# Computational notebook: an antibody Fv against a DUF2188 domain-containing protein

The target is a DUF2188 domain-containing protein from Microbacteriaceae, possibly one domain of it.

Target sequence: MSENDVTTRSNRGQWENAVEGRPELSASFSSKQEAVDQGRATADELGSEHIVEDAEPTGAVTDED

Starting antibody Fv (HC is the heavy chain, LC the light chain, each numbered sequentially from its first residue): VH: QVQLVQSGAEVKKPGSSVKVSCKASGGSYYDPTFSWVRQAPGQGLEWMGWINEYNGKANYAQKFQGRVIITADESSNTAYMELNSLKSEDTAVYYCAKNLVLVSGNTVRVLSAVFGIWGQGTMVTVSS VL: DIVLTQTPLSLPVSLGDQASISCRSSQSLVASNGNTSLHWYLQKPGQSPKLLIYKVSNRFSGVPDRFSGSGSGTDFTLKISRVEAEDLGVYFCSQGVNPSQITFGAGTKLELK

Predicted structure:
Amino acid sequence: MSENDVTTRSNRGQWENAVEGRPELSASFSSKQEAVDQGRATADELGSEHIVEDAEPTGAVTDED
Amino acid sequence: QVQLVQSGAEVKKPGSSVKVSCKASGGSYYDPTFSWVRQAPGQGLEWMGWINEYNGKANYAQKFQGRVIITADESSNTAYMELNSLKSEDTAVYYCAKNLVLVSGNTVRVLSAVFGIWGQGTMVTVSS
Amino acid sequence: DIVLTQTPLSLPVSLGDQASISCRSSQSLVASNGNTSLHWYLQKPGQSPKLLIYKVSNRFSGVPDRFSGSGSGTDFTLKISRVEAEDLGVYFCSQGVNPSQITFGAGTKLELK
Repeated sequence: MSENDVTTRSNRGQWENAVEGRPELSASFSSKQEAVDQGRATADELGSEHIVEDAEPTGAVTDED
Repeated sequence: QVQLVQSGAEVKKPGSSVKVSCKASGGSYYDPTFSWVRQAPGQGLEWMGWINEYNGKANYAQKFQGRVIITADESSNTAYMELNSLKSEDTAVYYCAKNLVLVSGNTVRVLSAVFGIWGQGTMVTVSS
Repeated sequence: DIVLTQTPLSLPVSLGDQASISCRSSQSLVASNGNTSLHWYLQKPGQSPKLLIYKVSNRFSGVPDRFSGSGSGTDFTLKISRVEAEDLGVYFCSQGVNPSQITFGAGTKLELK
């Protein structure tokens, strides 16, 4: 687990942003897109990585593990 | 798949301003951030700032604070860098860049400050 | 600001040589998330920089395995096990520990003898 990394994931019909080591920055949204956008903004401010689980990516692929 | 296309070369006089554009096209975006980096002829790379086009928030390198304005138009996926009060030492190629996006199955990871995609560069020449 | 010092600034080689480029930082590059924020770019003549290696040792897609990165803390190395003509150009290290203060090394020019 990497402190300050932001994970966007589904949780009980909602979408949440969880910030590792920073529970006061966690947030939930009814919209996946809103959670993804806000999660990226939070990671930008923290200088950390943004992880989107269950992303179902389409289009651009820059690398693959 | 994502491409960054920048506006054309500019020739400017000292004391004027320049505004360079950078349009992102192709694919889905998980990274709304554009960074700007410049390179004077025969010199190294110098980071100028970044903007998040979703919320319009910009961060600037201290050297450029007060002279650079970075903006974005989310609807057109275009970022702009305006540099004011130009001097001859501002002669450089100006690049835009976006963060590296890694995909593994249904998981996407965006790495801050790792520039995975670069524009073609815009030459700005400042001469009397 | 975190200063990145690259050595050498110019590295003349013959094709097939092993090459080694050093990047030393004025401060630790371990960010608050535990990642080491040290990356390498190659800029070929007349081209934009291209990402080569991120987070010390991870090769970007399409980068040949003759490139390897290593190091920790403040001392980092990029190695090319067998230089090819396509590898010629300027190599830059970079860091982004603080997202408001991204910096680059001055570059190392890999060129033919």

Every structure and every binding call below is computed from a modelled interface; none is measured.

## CDR-H1 rim and CDR-H3 strand

Step 1 tests HC p.Ser28Thr against the starting antibody, which serves as the first reference. Ser28 lies in CDR-H1 and only brushes target Thr58, Gly59 and Ala60. Predicted binding is essentially unchanged, so the reference stays. Thr28 keeps no steady contact with the target. The likely reason is that the serine contributes little there, and one extra methyl group finds nothing to hold.

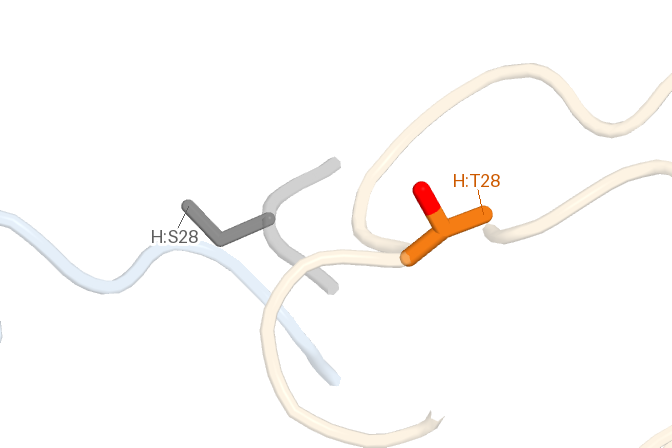
HC p.Ser28Thr, with the old side chain gray and the new one orange, the old binder laid onto the new pose; target residues would be blue, but none is close enough to be drawn. These views use one predicted model apiece and draw its polar contacts as dashes; the text goes by what most predictions agree on, which may be fewer bonds.

Step 2 tests HC p.Val108Ile in CDR-H3. Val108 pairs backbone to backbone with target Val52, and its side chain rests against Ala55 and Pro57. The calculation separates the two versions by nothing meaningful, and the reference is kept. Ile108 retains all of these contacts, probably because isoleucine is only slightly larger and just as greasy.

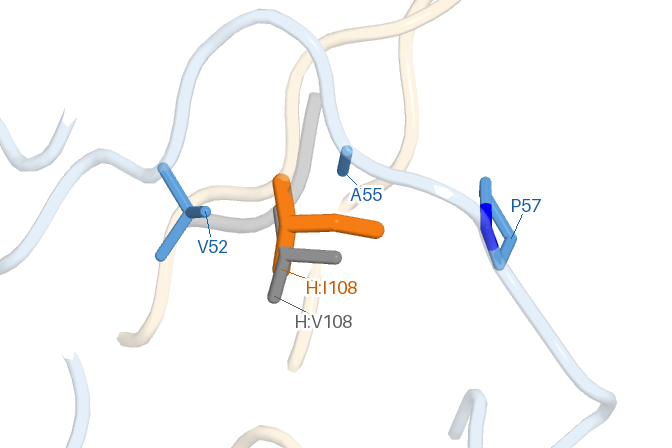
HC p.Val108Ile beside target Val52, Ala55 and Pro57.

## Around target Asp63

Step 3 tests LC p.Tyr54Trp, a framework position next to CDR-L2. Tyr54 just grazes target Asp63. The mutation is expected to bind about as well as the reference, which remains in place. Trp54 still only grazes Asp63. Elsewhere, HC Arg109 gains a salt bridge with target Asp65, while LC Ser32 and Asn33 lose hydrogen bonds to Asn4 and Asp5. A bigger aromatic ring seems to gain little beside a lone, charged aspartate.

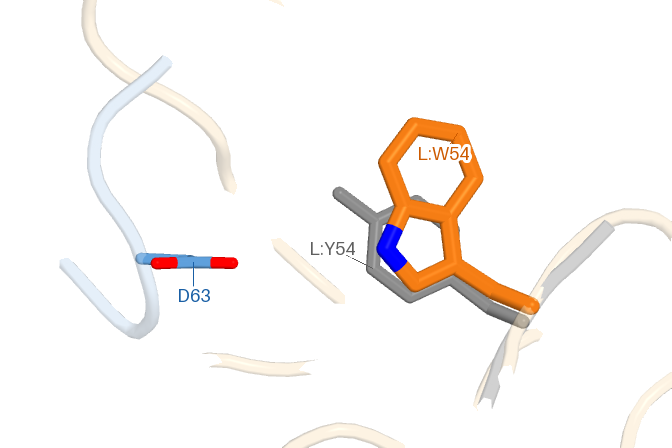
LC p.Tyr54Trp beside target Asp63.

Step 4 tests HC p.Leu102Gln in CDR-H3, where Leu102 lies against the same Asp63. Predicted affinity does not move, and the reference stands. Gln102 has no steady contact, and nearby Val108 and Arg109 lose some packing against Pro57 and Glu49. Leucine is a poor chemical match for an aspartate, which may be why giving up this contact costs so little.

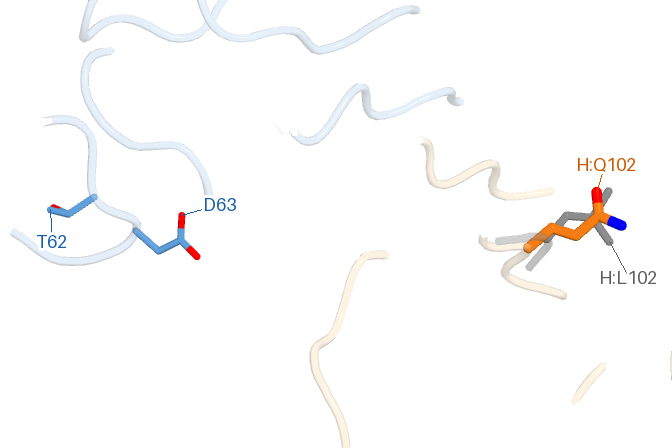
HC p.Leu102Gln beside target Thr62 and Asp63.

## CDR-H3 near Glu49, and the CDR-H1 and CDR-H2 patch

Step 5 joins HC p.Thr107Val + HC p.Leu111Lys, both in CDR-H3. Thr107 skims target Ile51, Val52 and Glu53; Leu111 rests against Glu49. The pair is neither favored nor disfavored by the calculation, so neither mutation is carried forward. Val107 changes little. Lys111 forms a salt bridge with Glu49, but LC Asn35 loses its hydrogen bond and LC Lys55 its salt bridge to that same residue. The new lysine probably replaces existing partners of Glu49 rather than adding to them.

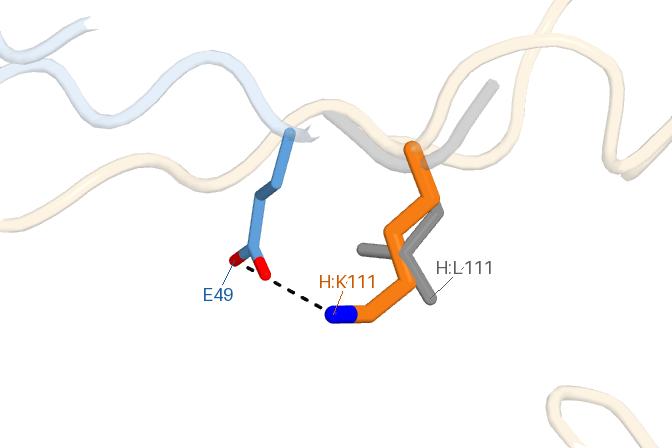
HC p.Leu111Lys beside target Glu49.

Step 6 joins HC p.Tyr30Leu + HC p.Tyr54His. Tyr30, in CDR-H1, packs against target Val36, Val52 and Ala55, and its side chain hydrogen-bonds to the backbone of Ala55. Tyr54, in CDR-H2, lies against Asp37. The double mutant is predicted to bind about as tightly as the reference, which is retained. Leu30 loses that whole set of contacts and merely brushes Arg40, while His54 adds a hydrogen bond to Asp37. The gain at Asp37 may offset the loss at position 30, though the pair cannot be separated.

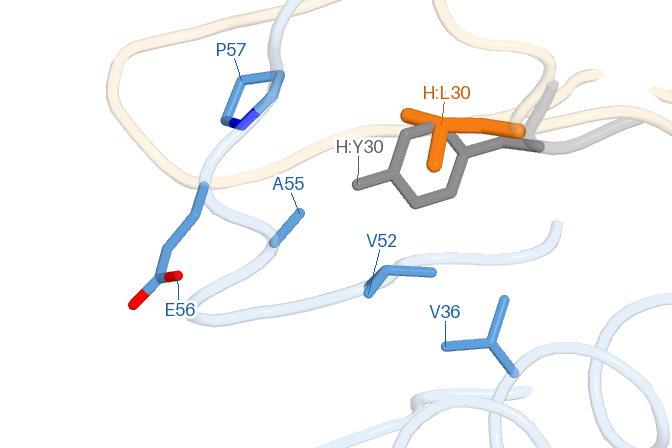
HC p.Tyr30Leu beside target Val36, Val52, Ala55, Glu56 and Pro57.

## The Arg40 and Asp44 helix face, and Glu49

Step 7 tests HC p.Asn99Lys in CDR-H3. Asn99 sits lightly between target Arg40 and Asp44, with no firm bond to either. The mutation is predicted to bind more tightly, and Lys99 becomes part of the reference. It forms a salt bridge with Asp44, although it also sits near the like-charged Arg40, and HC Thr33 drops its hydrogen bond to Asp44. The likeliest reason is that a positive charge satisfies Asp44 better than a neutral amide does.

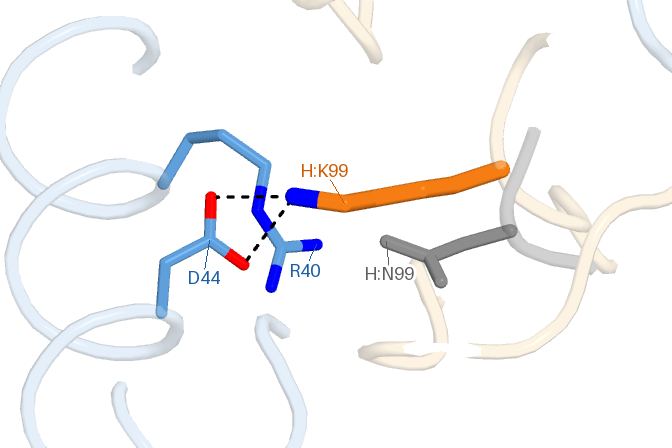
HC p.Asn99Lys beside target Arg40 and Asp44.

Step 8 tests LC p.Lys55Thr in CDR-L2. Lys55 holds a salt bridge with target Glu49. The mutant is expected to be a weaker binder, so Lys55 stays. Thr55 makes no steady contact with the target: it is short and uncharged, and presumably cannot replace the lost charge pairing.

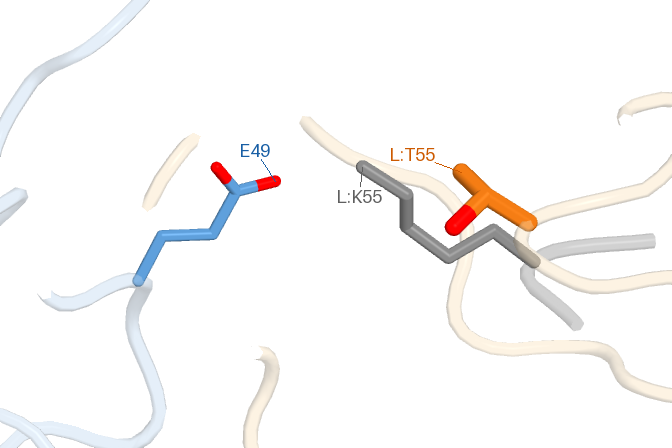
LC p.Lys55Thr beside target Glu49.

Step 9 joins HC p.Tyr30Glu + HC p.Arg109Leu. In the current reference Tyr30 packs against target Val52, Ala55 and Pro57 and hydrogen-bonds to the backbone of Ala55. Arg109, in CDR-H3, pairs with Glu49 and lies on Ile51. The combination is disfavored by the calculation and is dropped. Glu30 finds no steady contact; Leu109 still covers Glu49 and Ile51 but has no charge to offer. Losing the aromatic contacts and the salt bridge together plausibly explains the result, without showing which loss matters more.

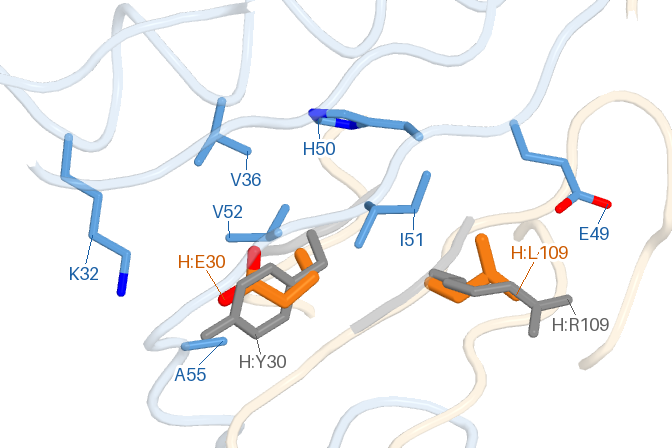
HC p.Tyr30Glu + HC p.Arg109Leu beside target Lys32, Val36, Glu49, His50, Ile51, Val52 and Ala55.

## CDR-H1 over Arg40, and the light-chain loops

Step 10 joins HC p.Pro32Ser + LC p.Gln101Ser. Pro32, in CDR-H1, rests on target Arg40; Gln101, in CDR-L3, has no steady contact. The pair is predicted to bind more tightly, and both mutations enter the reference. Ser32 stays against Arg40 and adds a hydrogen bond to it, while LC Ser101 remains out of contact. HC Ser112 also settles against Gly47 and Ser48. The new polar contact with Arg40 is a reasonable explanation, but the mutations are not tested apart.

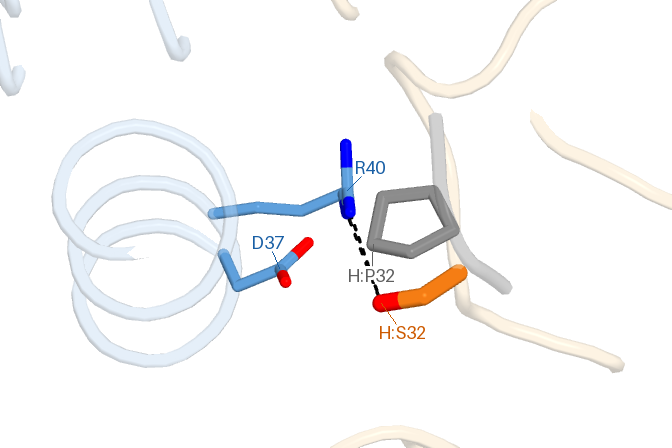
HC p.Pro32Ser beside target Asp37 and Arg40.

Step 11 tests LC p.Ser32Asn in CDR-L1, where Ser32 hydrogen-bonds to target Asn4. The calculation sees no real difference, and Ser32 is kept. Asn32 only skims Met1, Glu3 and Asn4, so the hydrogen bond is gone. That bond may simply be worth little at this outer edge.

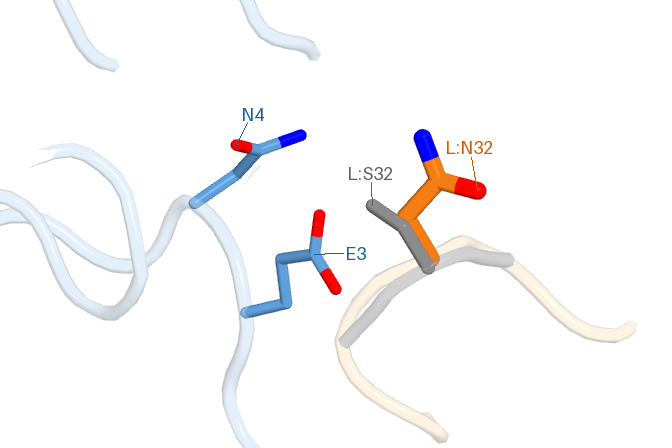
LC p.Ser32Asn beside target Glu3 and Asn4.

Step 12 joins HC p.Lys99Asp + LC p.Ser32Val. Lys99 holds its salt bridge with target Asp44, and LC Ser32 its hydrogen bond to Asn4. Predicted binding holds level, leaving the reference as it was. Asp99 switches partner, pairing with Arg40 while sitting near the like-charged Asp44; Val32 leans on Glu3. One salt bridge appears to stand in for another, since this patch of the target offers both charges.

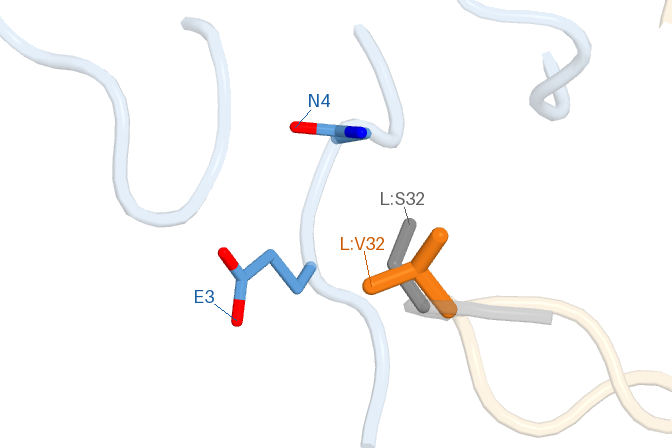
LC p.Ser32Val beside target Glu3 and Asn4.

Step 13 tests LC p.Pro99Asn in CDR-L3, where Pro99 lies against target Gly47. The mutant is expected to be neither a stronger nor a weaker binder, and Pro99 remains. Asn99 keeps the Gly47 contact and hydrogen-bonds through its side chain to the backbone of Asp44, while HC Ser112 loses its own packing on Gly47. The gain and the loss may roughly cancel.

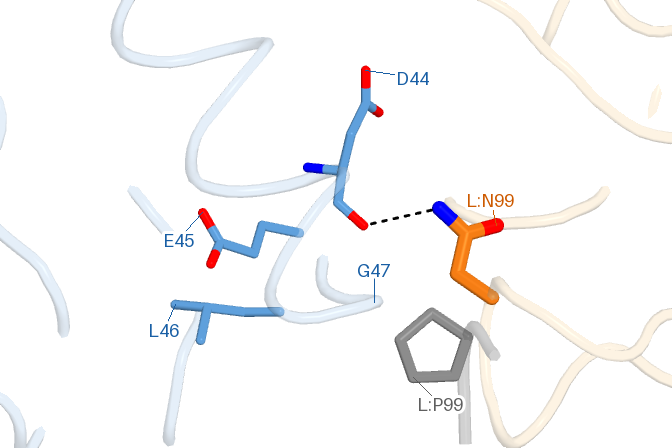
LC p.Pro99Asn beside target Asp44, Glu45, Leu46 and Gly47.

## Backbone pairing and the loop edges

Step 14 joins HC p.Tyr29Phe + HC p.Val108Arg. Tyr29, in CDR-H1, packs on target Gln33 and Val36, and its backbone hydrogen-bonds to Arg40; Val108 pairs with the backbone of Val52. The calculation rates the pair level with the reference, which does not change. Phe29 keeps only Gln33, yet Arg108 preserves the backbone pairing. That pairing does not depend on the side chain, which probably helps position 108 tolerate so large a change.

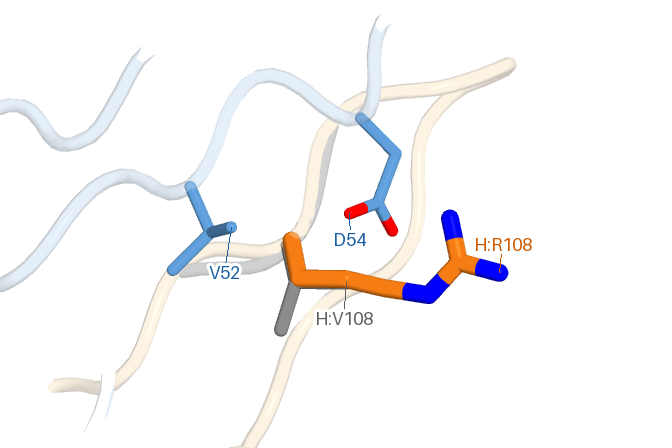
HC p.Val108Arg beside target Val52 and Asp54.

Step 15 joins HC p.Tyr30Phe + LC p.Pro99Ile. Tyr30 now packs on target Val52 and hydrogen-bonds through its backbone to Arg40; Pro99 rests on Gly47. No change in predicted affinity results, and neither mutation is adopted. Phe30 lies against Val52, Ala55 and Pro57, while Ile99 merely skims Asp44. Phenylalanine keeps the aromatic ring, which likely preserves the greasy contact.

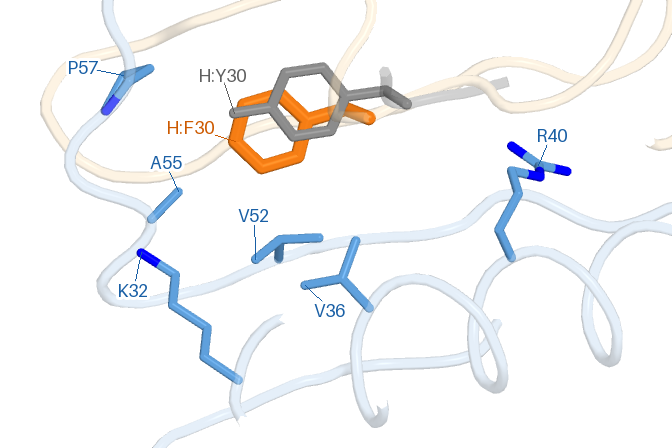
HC p.Tyr30Phe beside target Lys32, Val36, Arg40, Val52, Ala55 and Pro57.

Step 16 tests HC p.Asn106Asp in CDR-H3. Asn106 pairs backbone to backbone with target Asp54 and packs against it. The mutant is predicted to bind about equally well, so Asn106 stays. Asp106 keeps both contacts and extends the backbone pairing to Ala55. Preserved backbone bonds may make up for placing a second negative charge beside Asp54.

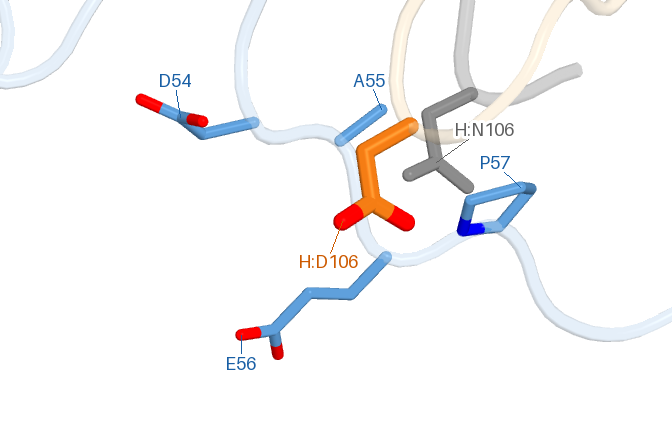
HC p.Asn106Asp beside target Asp54, Ala55, Glu56 and Pro57.

Step 17 joins HC p.Asp31Gln + HC p.Ser112Thr. Asp31, in CDR-H1, sits near the like-charged target Asp44. Ser112, in CDR-H3, hydrogen-bonds through its side chain to the backbone of Gly47 and packs on Gly47 and Ser48. Once more the prediction is a tie, and the reference is retained. Gln31 brushes Arg40, and Thr112 keeps the packing but not the hydrogen bond. Relief from the like charge may balance that lost bond, but the pair leaves this open.

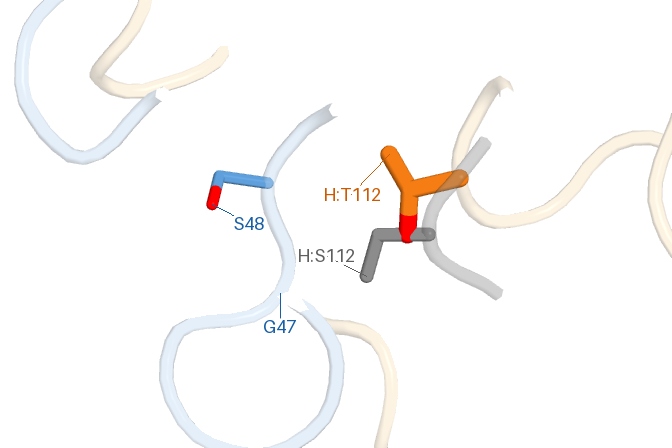
HC p.Ser112Thr beside target Gly47 and Ser48.

The best design overall is therefore the reference set at step 10, carrying HC p.Asn99Lys, HC p.Pro32Ser and LC p.Gln101Ser. It is expected to be a much stronger binder than the starting antibody.

Final sequence: VH: QVQLVQSGAEVKKPGSSVKVSCKASGGSYYDSTFSWVRQAPGQGLEWMGWINEYNGKANYAQKFQGRVIITADESSNTAYMELNSLKSEDTAVYYCAKKLVLVSGNTVRVLSAVFGIWGQGTMVTVSS VL: DIVLTQTPLSLPVSLGDQASISCRSSQSLVASNGNTSLHWYLQKPGQSPKLLIYKVSNRFSGVPDRFSGSGSGTDFTLKISRVEAEDLGVYFCSQGVNPSSITFGAGTKLELK

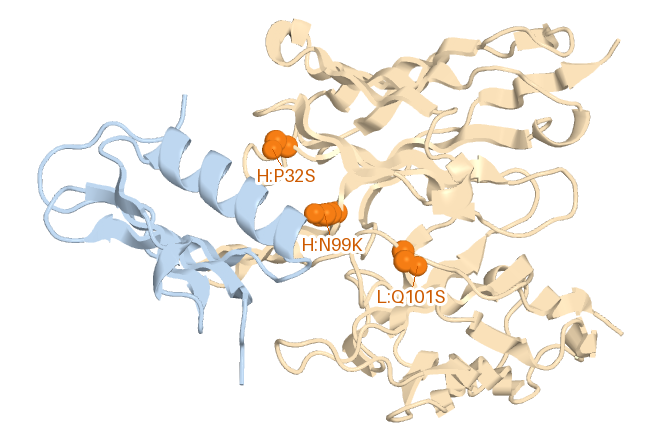
The whole final complex, target pale blue and binder pale orange, with the side chains that differ from the start as orange spheres.

## What this target wants from a binder

The predictions favor matching the target's charges. At HC 99, lysine facing Asp44 improves on asparagine; aspartate, tested only alongside an LC change, holds level by pairing with Arg40 instead. At HC 32, a small polar serine touching Arg40 goes with a gain, though LC p.Gln101Ser arrives with it and the credit stays shared.

Glu49 wants a positive partner. LC Lys55 is the clearest case, since threonine there is predicted to weaken binding. A further lysine at HC 111 brings no predicted gain while it displaces other partners.

HC 30 suits an aromatic side chain against Val52 and Ala55. Phenylalanine and even leucine hold level, each in a pair, whereas glutamate appears in a disfavored pair with the loss of Arg109. Both features of that pair are best avoided: an acid at 30, and an uncharged residue at 109.

Along CDR-H3, positions 106 and 108 hold the target mainly through backbone pairing, so their side chains look adjustable. HC 28 and 102, and LC 32, 54 and 99, also tolerate the changes tried, which makes them less promising places to seek large gains.